Q: What is the target?

A: A bacterial DUF433 domain-containing protein, possibly just one domain of it.

Q: Where does the binder, an antibody Fv, sit on it? Here are the sequences.

Target: MGQVTRITVDPNMCGGRPCIRGLRVRVKDVLEMLASGMTREEILKDFPYLETEDITATLEYAAMQVDHPILQAA

Starting design: VH: QVQLQQSGAELVKPGASVKLSCTPSGFTVTDLFIQWVKQRPEQGLEWIGRIDAFYDFSKYDPKFQGKATITADTSSNTAYLQLSSLTSEDTAVYYCASPSDEYAPFSPFEYWGQGTTVTVSS VL: DIEMTQSPSSLGVSVGEKVTMSCKSSQNLGNGVFSTKRLAWYQQKPGQSPKLLIYWASTRYSGVPDRFTGTGSGTDFTLTISSVKAEDLAVYYCQQRIRSPITFGAGTKLELK

A model of the two together, with the target as the first chain:
């Protein structure tokens, strides 16, 4: 529920890419760490300003992105 | 273009401390994950750690905990490496390095400073 | 910690020869889409700072001649110089960035005869 609201998009932050709670950590960065085999515990140790719920939020956000129709800009 | 300018050579006595600097141009220090690398004479490269200056958080190789302290000062746009309780094993060239992608701490080290030689002698 | 093992420690070659050097990680650096993104090669000429040569295991950094080729995945990686030039005299280091602490191989020193 509140996990997806942890994802922020600000054109002046992270090059306008999805980030976590206005932090300078992109959703992409967390997903790449998970894909490389890092555990949640290892990620939080490397980035202690992240929370367990942030990692869940990136996964939920990614799931939503792949489940939605792809809309093309005119 | 990121350029990393490091402070000059240091000749120091055993037991002393030294503080080395690394100043980026083209970026603010808070936009980068500044890395520090040690190279002893005729030896390879050892990663010491990195700093996320925006959040004032440093990550170290456990081998350097207690020896190295990595900090940054946003007002001077400079990252620092402090080495304490110097011994002959600390005699080395120390590099700062930075990835090109300011948000990807595991990106390759694209930019390297010129290195600072620290010589510990009695 | 992930240990990076390079071999040989040094080799002597003549200009124009093909050179192959090895880098092996103690842990798998990934096999999927992401399998090779965390392996890099650096070149360090005498008296100089290291320079990024190859990233993502096989992608040449800007300005790197095409005689330099990186290959490999998983635990086994190779750097090849197809026709060595005199300016290639250097030590070559591999680096993993999949886990902290970031680690380098001990280097392969290329010496010209």
């Amino acid at each position: 529920m509140g996990q997806v609201t942890r994802i922020t998009v600000d054109p002046n932050m992270c090059g306008g890419r999805p980030c976590i709670r206005g932090l300078r950590v992109r959703v992409k960065d967390v997903l790449e760490m998970l894909a490389s085999g890092m555990t949640r515990e290892e990620i939080l140790k490397d980035f202690p300003y992240l929370e367990t719920e942030d990692i869940t939020a990136t996964l939920e956000y990614a799931a939503m992105q792949v489940d939605h129709p792809i809309l093309q800009a005119a | 273009q990121v350029q990393l300018q490091q402070s000059g050579a240091e000749l120091v006595k055993p037991g002393a401390s030294v503080k080395l600097s690394c100043t980026p141009s083209g970026f603010t220090v808070t936009d980068l994950f500044i890395q520090w690398v040690k190279q002893r004479p005729e030896q390879g490269l050892e990663w010491i750690g990195r700093i996320d200056a925006f959040y004032d958080f440093s990550k170290y190789d456990p081998k350097f905990q207690g020896k190295a302290t990595i900090t940054a000062d946003t007002s001077s746009n400079t990252a620092y490496l402090q080495l304490s309780s110097l011994t002959s094993e600390d005699t080395a060239v120390y590099y700062c390095a930075s990835p090109s992608d300011e948000y990807a701490p595991f990106s390759p080290f694209e930019y390297w400073g010129q290195g600072t030689t620290v010589t510990v002698s009695s | 910690d992930i240990e990076m093992t390079q071999s040989p420690s040094s080799l002597g070659v003549s200009v124009g020869e093909k050179v192959t050097m090895s880098c092996k990680s103690s842990q798998n650096l990934g096999n999927g889409v992401f399998s090779t993104k965390r392996l890099a090669w650096y070149q360090q000429k005498p008296g100089q700072s290291p320079k990024l040569l190859i990233y993502w295991a096989s992608t040449r950094y800007s300005g790197v001649p095409d005689r330099f080729t990186g290959t490999g995945s998983g635990t086994d990686f190779t750097l090849t110089i197809s026709s060595v030039k005199a300016e290639d005299l250097a030590v070559y280091y591999c680096q993993q960035r999949i886990r902290s602490p970031i680690t380098f191989g001990a280097g392969t020193k290329l010496e010209l005869k």

A: On a patch of helices and loops that mixes charged residues, including Arg24, Arg26 and Asp46, with nonpolar or aromatic ones such as Met13, Met38, Phe47 and Tyr49. Binder residues are marked VH or VL; all others are the target's. Numbering is sequential along each chain. Every structure and binding effect here is computed, not observed.

Q: Is VH Phe57Gly + VH Tyr103Val + VH Phe106Trp + VL Ser100Gly worth adopting?

A: No, predicted binding declines. The original VH rings rest on Pro48 (position 57), Cys14, Arg24 and Arg26 (103), and Met33 (106). Losing aromatic surface may be costly, but the variant cannot be placed reliably, so its contacts are unknown.

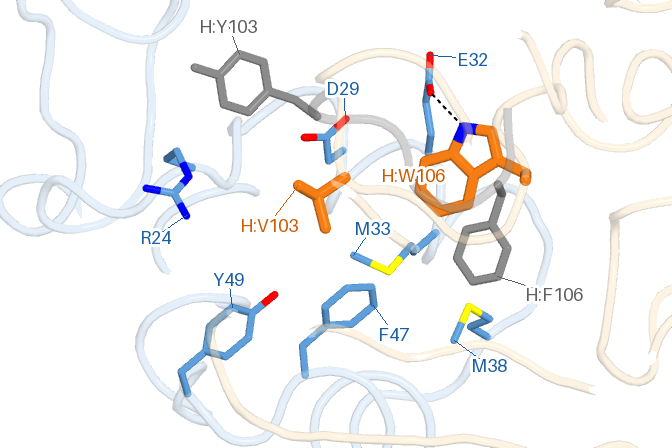
VH Phe106Trp and VH Tyr103Val near Arg24, Met33 and Phe47, with old side chains gray, new ones orange and target residues blue. Here and below, any dashes link polar atoms that lie close in one sampled model; some don't hold up in repeat predictions, and the text doesn't count them.

Q: Is VH Phe33Tyr + VH Phe54Met + VH Tyr55Asn + VL Arg38Lys a stronger binder?

A: No, it is predicted to bind about as well, so the baseline stays. VH Tyr33 gains a hydrogen bond to Arg24's backbone, and VL Lys38 pairs with Glu32, though near the like-charged Lys28. Meanwhile VH 54 shifts from Arg24 to Met13, and VH 55 keeps only Tyr49. Gains and losses may cancel.

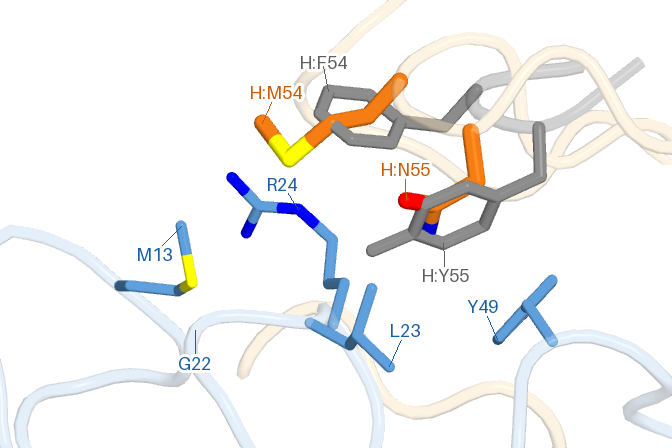
VH Tyr55Asn and VH Phe54Met with Met13, Leu23, Arg24 and Tyr49.

Q: Any binding penalty from VH Phe33Tyr + VH Tyr55Asn + VL Gly32Ser + VL Arg38Lys?

A: None; it is a predicted bonus and becomes the baseline. In CDR-H2, VH Asn55 trades the tyrosine's hold on Leu23 and Arg24 for a hydrogen bond to Leu23's backbone, still lying against Tyr49. VL Lys38 forms a salt bridge with Glu32, which the arginine only grazes. The edge over the previous trial could come from retaining VH Phe54 or from VL Ser32, which has no steady contact.

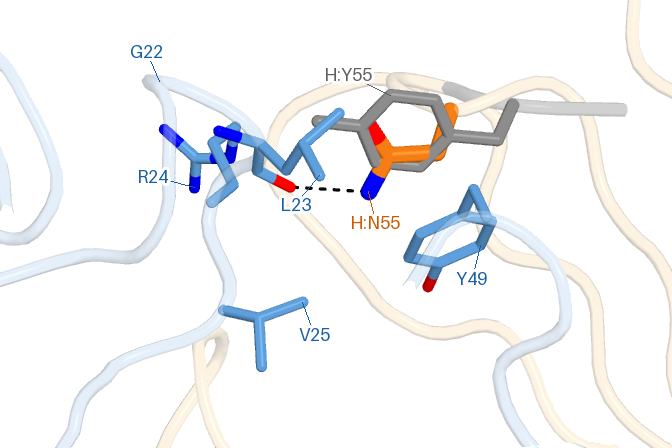
VH Tyr55Asn beside Leu23, Arg24 and Tyr49.

Q: How does binding shift with VH Asp52Thr + VH Phe54Asp?

A: Downward, in the prediction. VH 52 loses its hydrogen bond to Tyr49. VH Phe54 covers Met13, Leu23 and Arg24, whereas aspartate hardly reaches Arg24. Opposite charge seems a poor substitute for that packing.

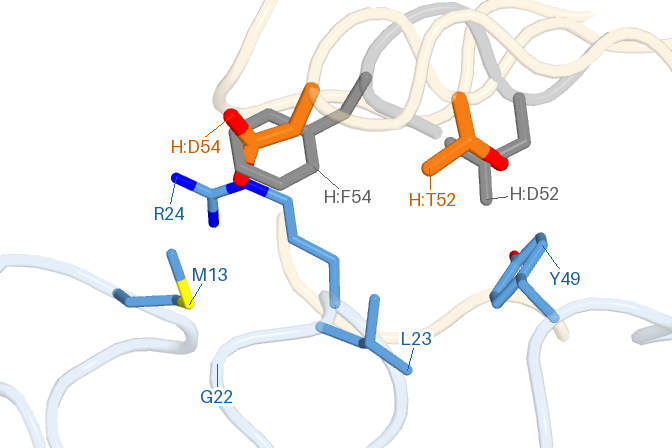
VH Phe54Asp and VH Asp52Thr near Met13, Arg24 and Tyr49.

Q: Rate VH Phe57Tyr + VL Phe34Tyr: helps, hurts or neutral?

A: Neutral as modelled, and not kept. Either ring at VH 57 lies against Pro48 and Tyr49. VL 34 loses its contact with Glu32 at no evident cost.

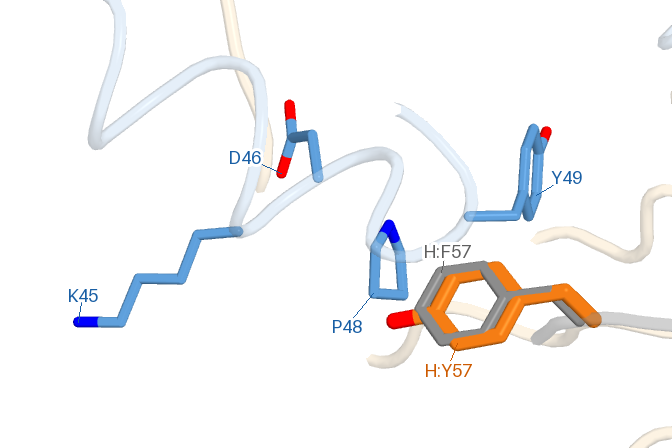
VH Phe57Tyr beside Pro48 and Tyr49.

Q: Does VH Ala104Ser + VL Asn31Gly + VL Val33Asp hurt or help?

A: It helps predicted binding, and all three carry forward. VH 104 only brushes Arg26 and Asp29 before and after, and neither new CDR-L1 residue makes steady contact. Elsewhere, VH Tyr103 gains a hydrogen bond to Gly15's backbone and VH Thr30's backbone gains one to Arg24, suggesting an indirect effect on loop positioning.

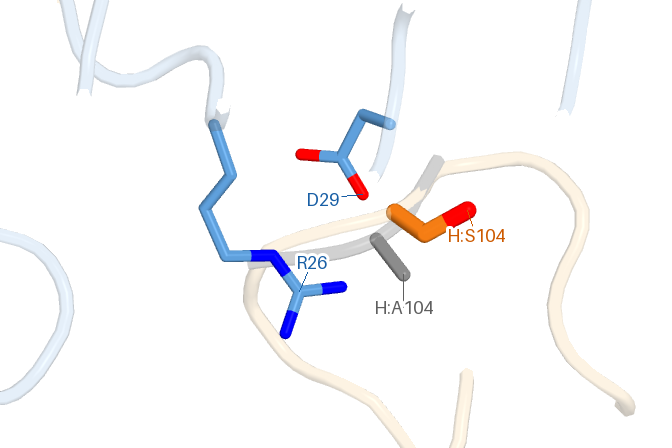
VH Ala104Ser near Arg26 and Asp29.

Q: Would VH Asn55Asp + VH Lys59Tyr + VH Tyr103Trp + VL Ser100Asp be worth keeping?

A: No, predicted binding declines steeply, with no trustworthy bound structure. In the baseline, VH Lys59 forms a salt bridge with Asp46 and VL Ser100 hydrogen-bonds to it. Removing the positive charge while adding a negative one plausibly repels Asp46. VH Asn55's contact with Tyr49 and VH Tyr103's bond to Gly15 are also at stake.

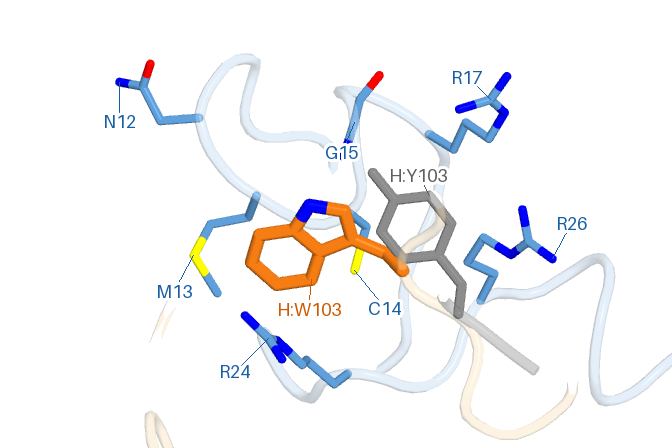
VH Tyr103Trp near Cys14, Gly15, Arg24 and Arg26.

Q: Is the VH Phe54Leu + VH Phe57Trp variant stronger?

A: No, it is predicted to be much weaker. VH Leu54 keeps Met13 but lets go of Leu23 and Arg24. VH Trp57 spreads beyond Pro48 and Tyr49 onto Asp46 and Phe47, while VL Ser100 loses its bond to Asp46. Lost coverage or crowding could be responsible.

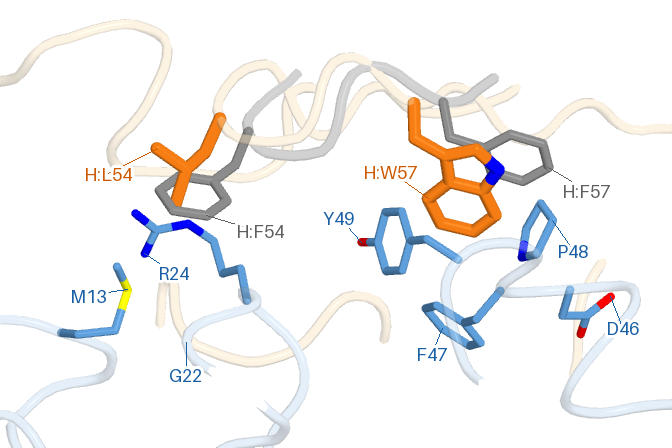
VH Phe57Trp and VH Phe54Leu with Met13, Arg24, Asp46, Pro48 and Tyr49.

Q: Any penalty from VH Pro108Ala + VL Arg97Val?

A: None; the prediction improves, making this the baseline. Neither position, in CDR-H3 and CDR-L3 respectively, steadily touches the target before or after. VL Arg99 gains a hydrogen bond to Ser36, so the loops may settle differently, but direct contacts offer no explanation.

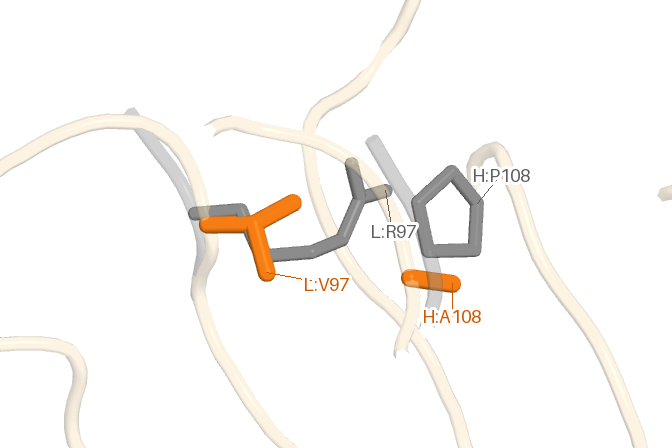
VH Pro108Ala and VL Arg97Val, with no target residue close enough to draw.

Q: Which way does VH Leu32Tyr + VH Asp101Trp + VL Arg99Ser move binding?

A: Sharply downward, as computed. VH Asp101 forms a salt bridge with Arg26, and VL Arg99 hydrogen-bonds to Ser36 and leans on Met38. Neither replacement holds the target, which probably explains the drop, even though VH Glu102 picks up Arg26. VH 32 stays marginal.

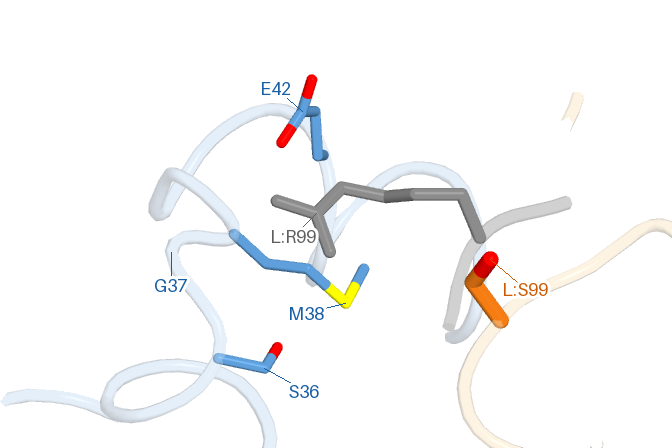
VL Arg99Ser near Ser36, Met38 and Glu42.

Q: How would you rate VH Phe54Glu + VH Lys59His + VH Ser104Lys?

A: It hurts predicted binding badly. VH Glu54 gives up packing on Met13 and Arg24. VH His59 still touches Asp46 but lacks lysine's salt bridge and its bond to Lys45's backbone. VH Lys104 brings positive charge up against Arg24. Each could contribute.

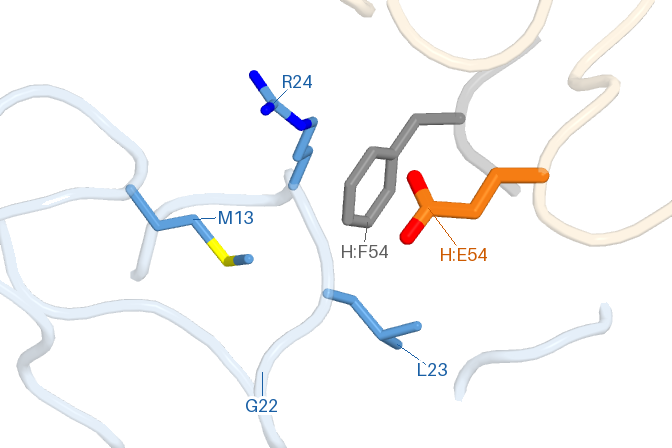
VH Phe54Glu near Met13, Leu23 and Arg24.

Q: Say whether VH Arg50Lys + VH Ser104Ala hurts or helps.

A: It is expected to hurt greatly. VH Arg50 forms a salt bridge with Asp46 that the shorter lysine does not, so charge alone seems insufficient. VH 104 remains peripheral, yet VH Tyr103 loses its hold on Gly15 and Arg26, so either change may matter.

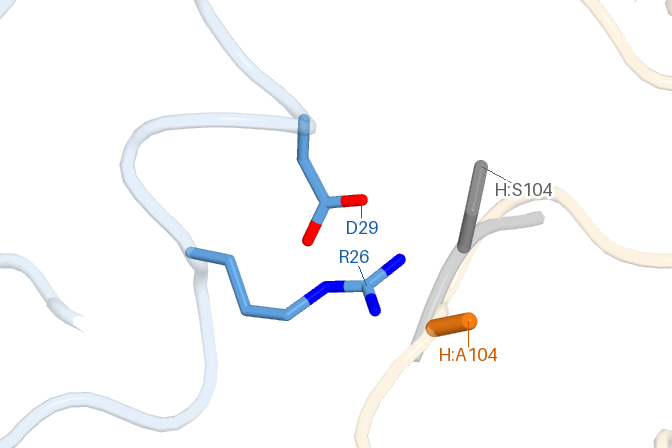
VH Ser104Ala beside Arg26 and Asp29.

Q: If VH Pro105Ala + VL Ile98Val were adopted, would it be worth keeping?

A: Not especially; predicted binding barely changes, and the baseline stands. The smaller side chains loosen VH 105's contact with Phe47 and VL 98's with Ser36, suggesting these are secondary. VH Tyr103's bond to Gly15 also goes, so it appears dispensable here.

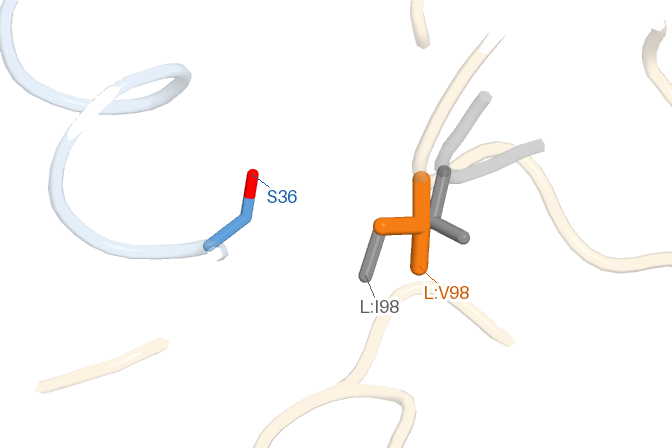
VL Ile98Val beside Ser36.

Q: Does VH Ser104Ala + VL Val97Arg + VL Arg99Gly make a stronger binder?

A: No, a far weaker one by prediction. VL Gly99 has no side chain to reach Ser36 or Met38. That is the clearest loss, but the other changes, despite making little or no contact, each undo part of an earlier gain.

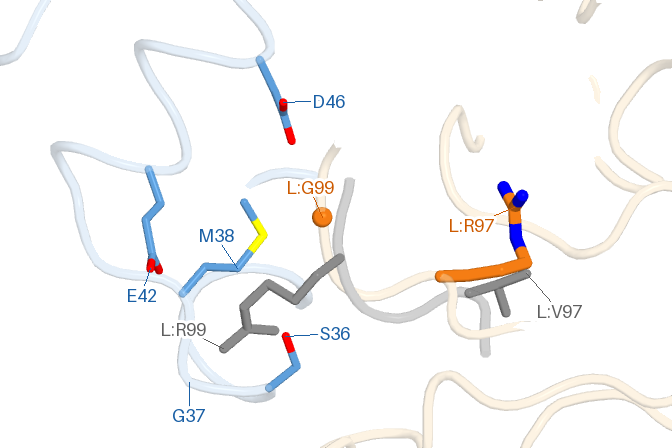
VL Arg99Gly and VL Val97Arg with Ser36, Met38 and Asp46.

Q: Is there a penalty for VH Phe54Trp + VH Asn55Arg + VH Ser104His + VL Arg99Asn?

A: Yes, a large predicted one. VH Trp54 adds Leu23 to its packing, and VH Arg55 adds bonds to the Leu23 and Arg24 backbone, but puts like charge beside Arg24. VL Asn99 loses the grip on Ser36 and Met38, VH His104 stays peripheral, and VH Asp101 parts from Arg26. The extra contacts apparently cannot compensate.

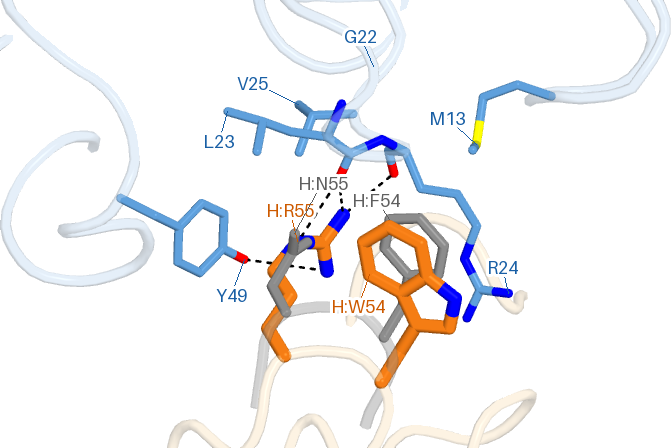
VH Asn55Arg and VH Phe54Trp with Met13, Leu23, Arg24 and Tyr49.

Q: How does binding shift, if at all, with VH Phe54Lys + VH Phe57Tyr?

A: Far downward in the prediction. VH Lys54 leaves Met13 and lies against the positive Arg24. VH Tyr57 keeps Pro48 and Tyr49 and adds a bond to Lys45's backbone. Since that tyrosine appears in an earlier neutral trial, the lysine is the likelier cause.

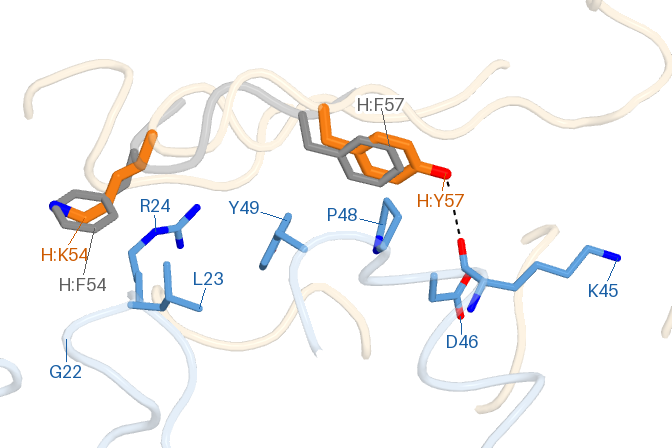
VH Phe57Tyr and VH Phe54Lys with Arg24, Lys45, Pro48 and Tyr49.

Q: Which design is best overall?

A: The baseline from the ninth trial, predicted to bind far better than the start, with a confidently modelled interface. It carries VH Phe33Tyr + VH Tyr55Asn + VH Ala104Ser + VH Pro108Ala + VL Asn31Gly + VL Gly32Ser + VL Val33Asp + VL Arg38Lys + VL Arg97Val.

Final design: VH: QVQLQQSGAELVKPGASVKLSCTPSGFTVTDLYIQWVKQRPEQGLEWIGRIDAFNDFSKYDPKFQGKATITADTSSNTAYLQLSSLTSEDTAVYYCASPSDEYSPFSAFEYWGQGTTVTVSS VL: DIEMTQSPSSLGVSVGEKVTMSCKSSQNLGGSDFSTKKLAWYQQKPGQSPKLLIYWASTRYSGVPDRFTGTGSGTDFTLTISSVKAEDLAVYYCQQVIRSPITFGAGTKLELK

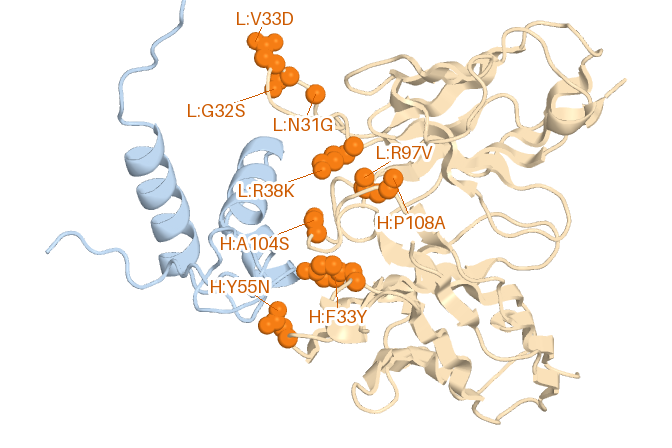
The final complex, target pale blue and binder pale orange, with side chains that differ from the start as orange spheres.

Q: What does this target want from a binder?

A: The predictions favor aromatic packing surrounded by matched charges. The rings are VH Phe54 on Met13 and Arg24, phenylalanine or tyrosine at VH 57 on Pro48 and Tyr49, VH Tyr103 on Cys14, Arg24 and Arg26, and VH Phe106 on Met33, Met38 and Phe47. VH Arg50 and VH Lys59 pair with Asp46, VH Asp101 pairs with Arg26, and VL Arg99 reaches Ser36 and Met38. Small polar side chains at VH 52 and 55 bond to Tyr49, as VL Ser100 does to Asp46.

They disfavor replacing VH Phe54, shortening VL Arg99 or VH Arg50, and adding positive charge near Arg24 or negative charge near Asp46. Their gains come with these core residues intact and the surrounding loop positions adjusted. Because every trial combines changes, each single-position preference remains an inference.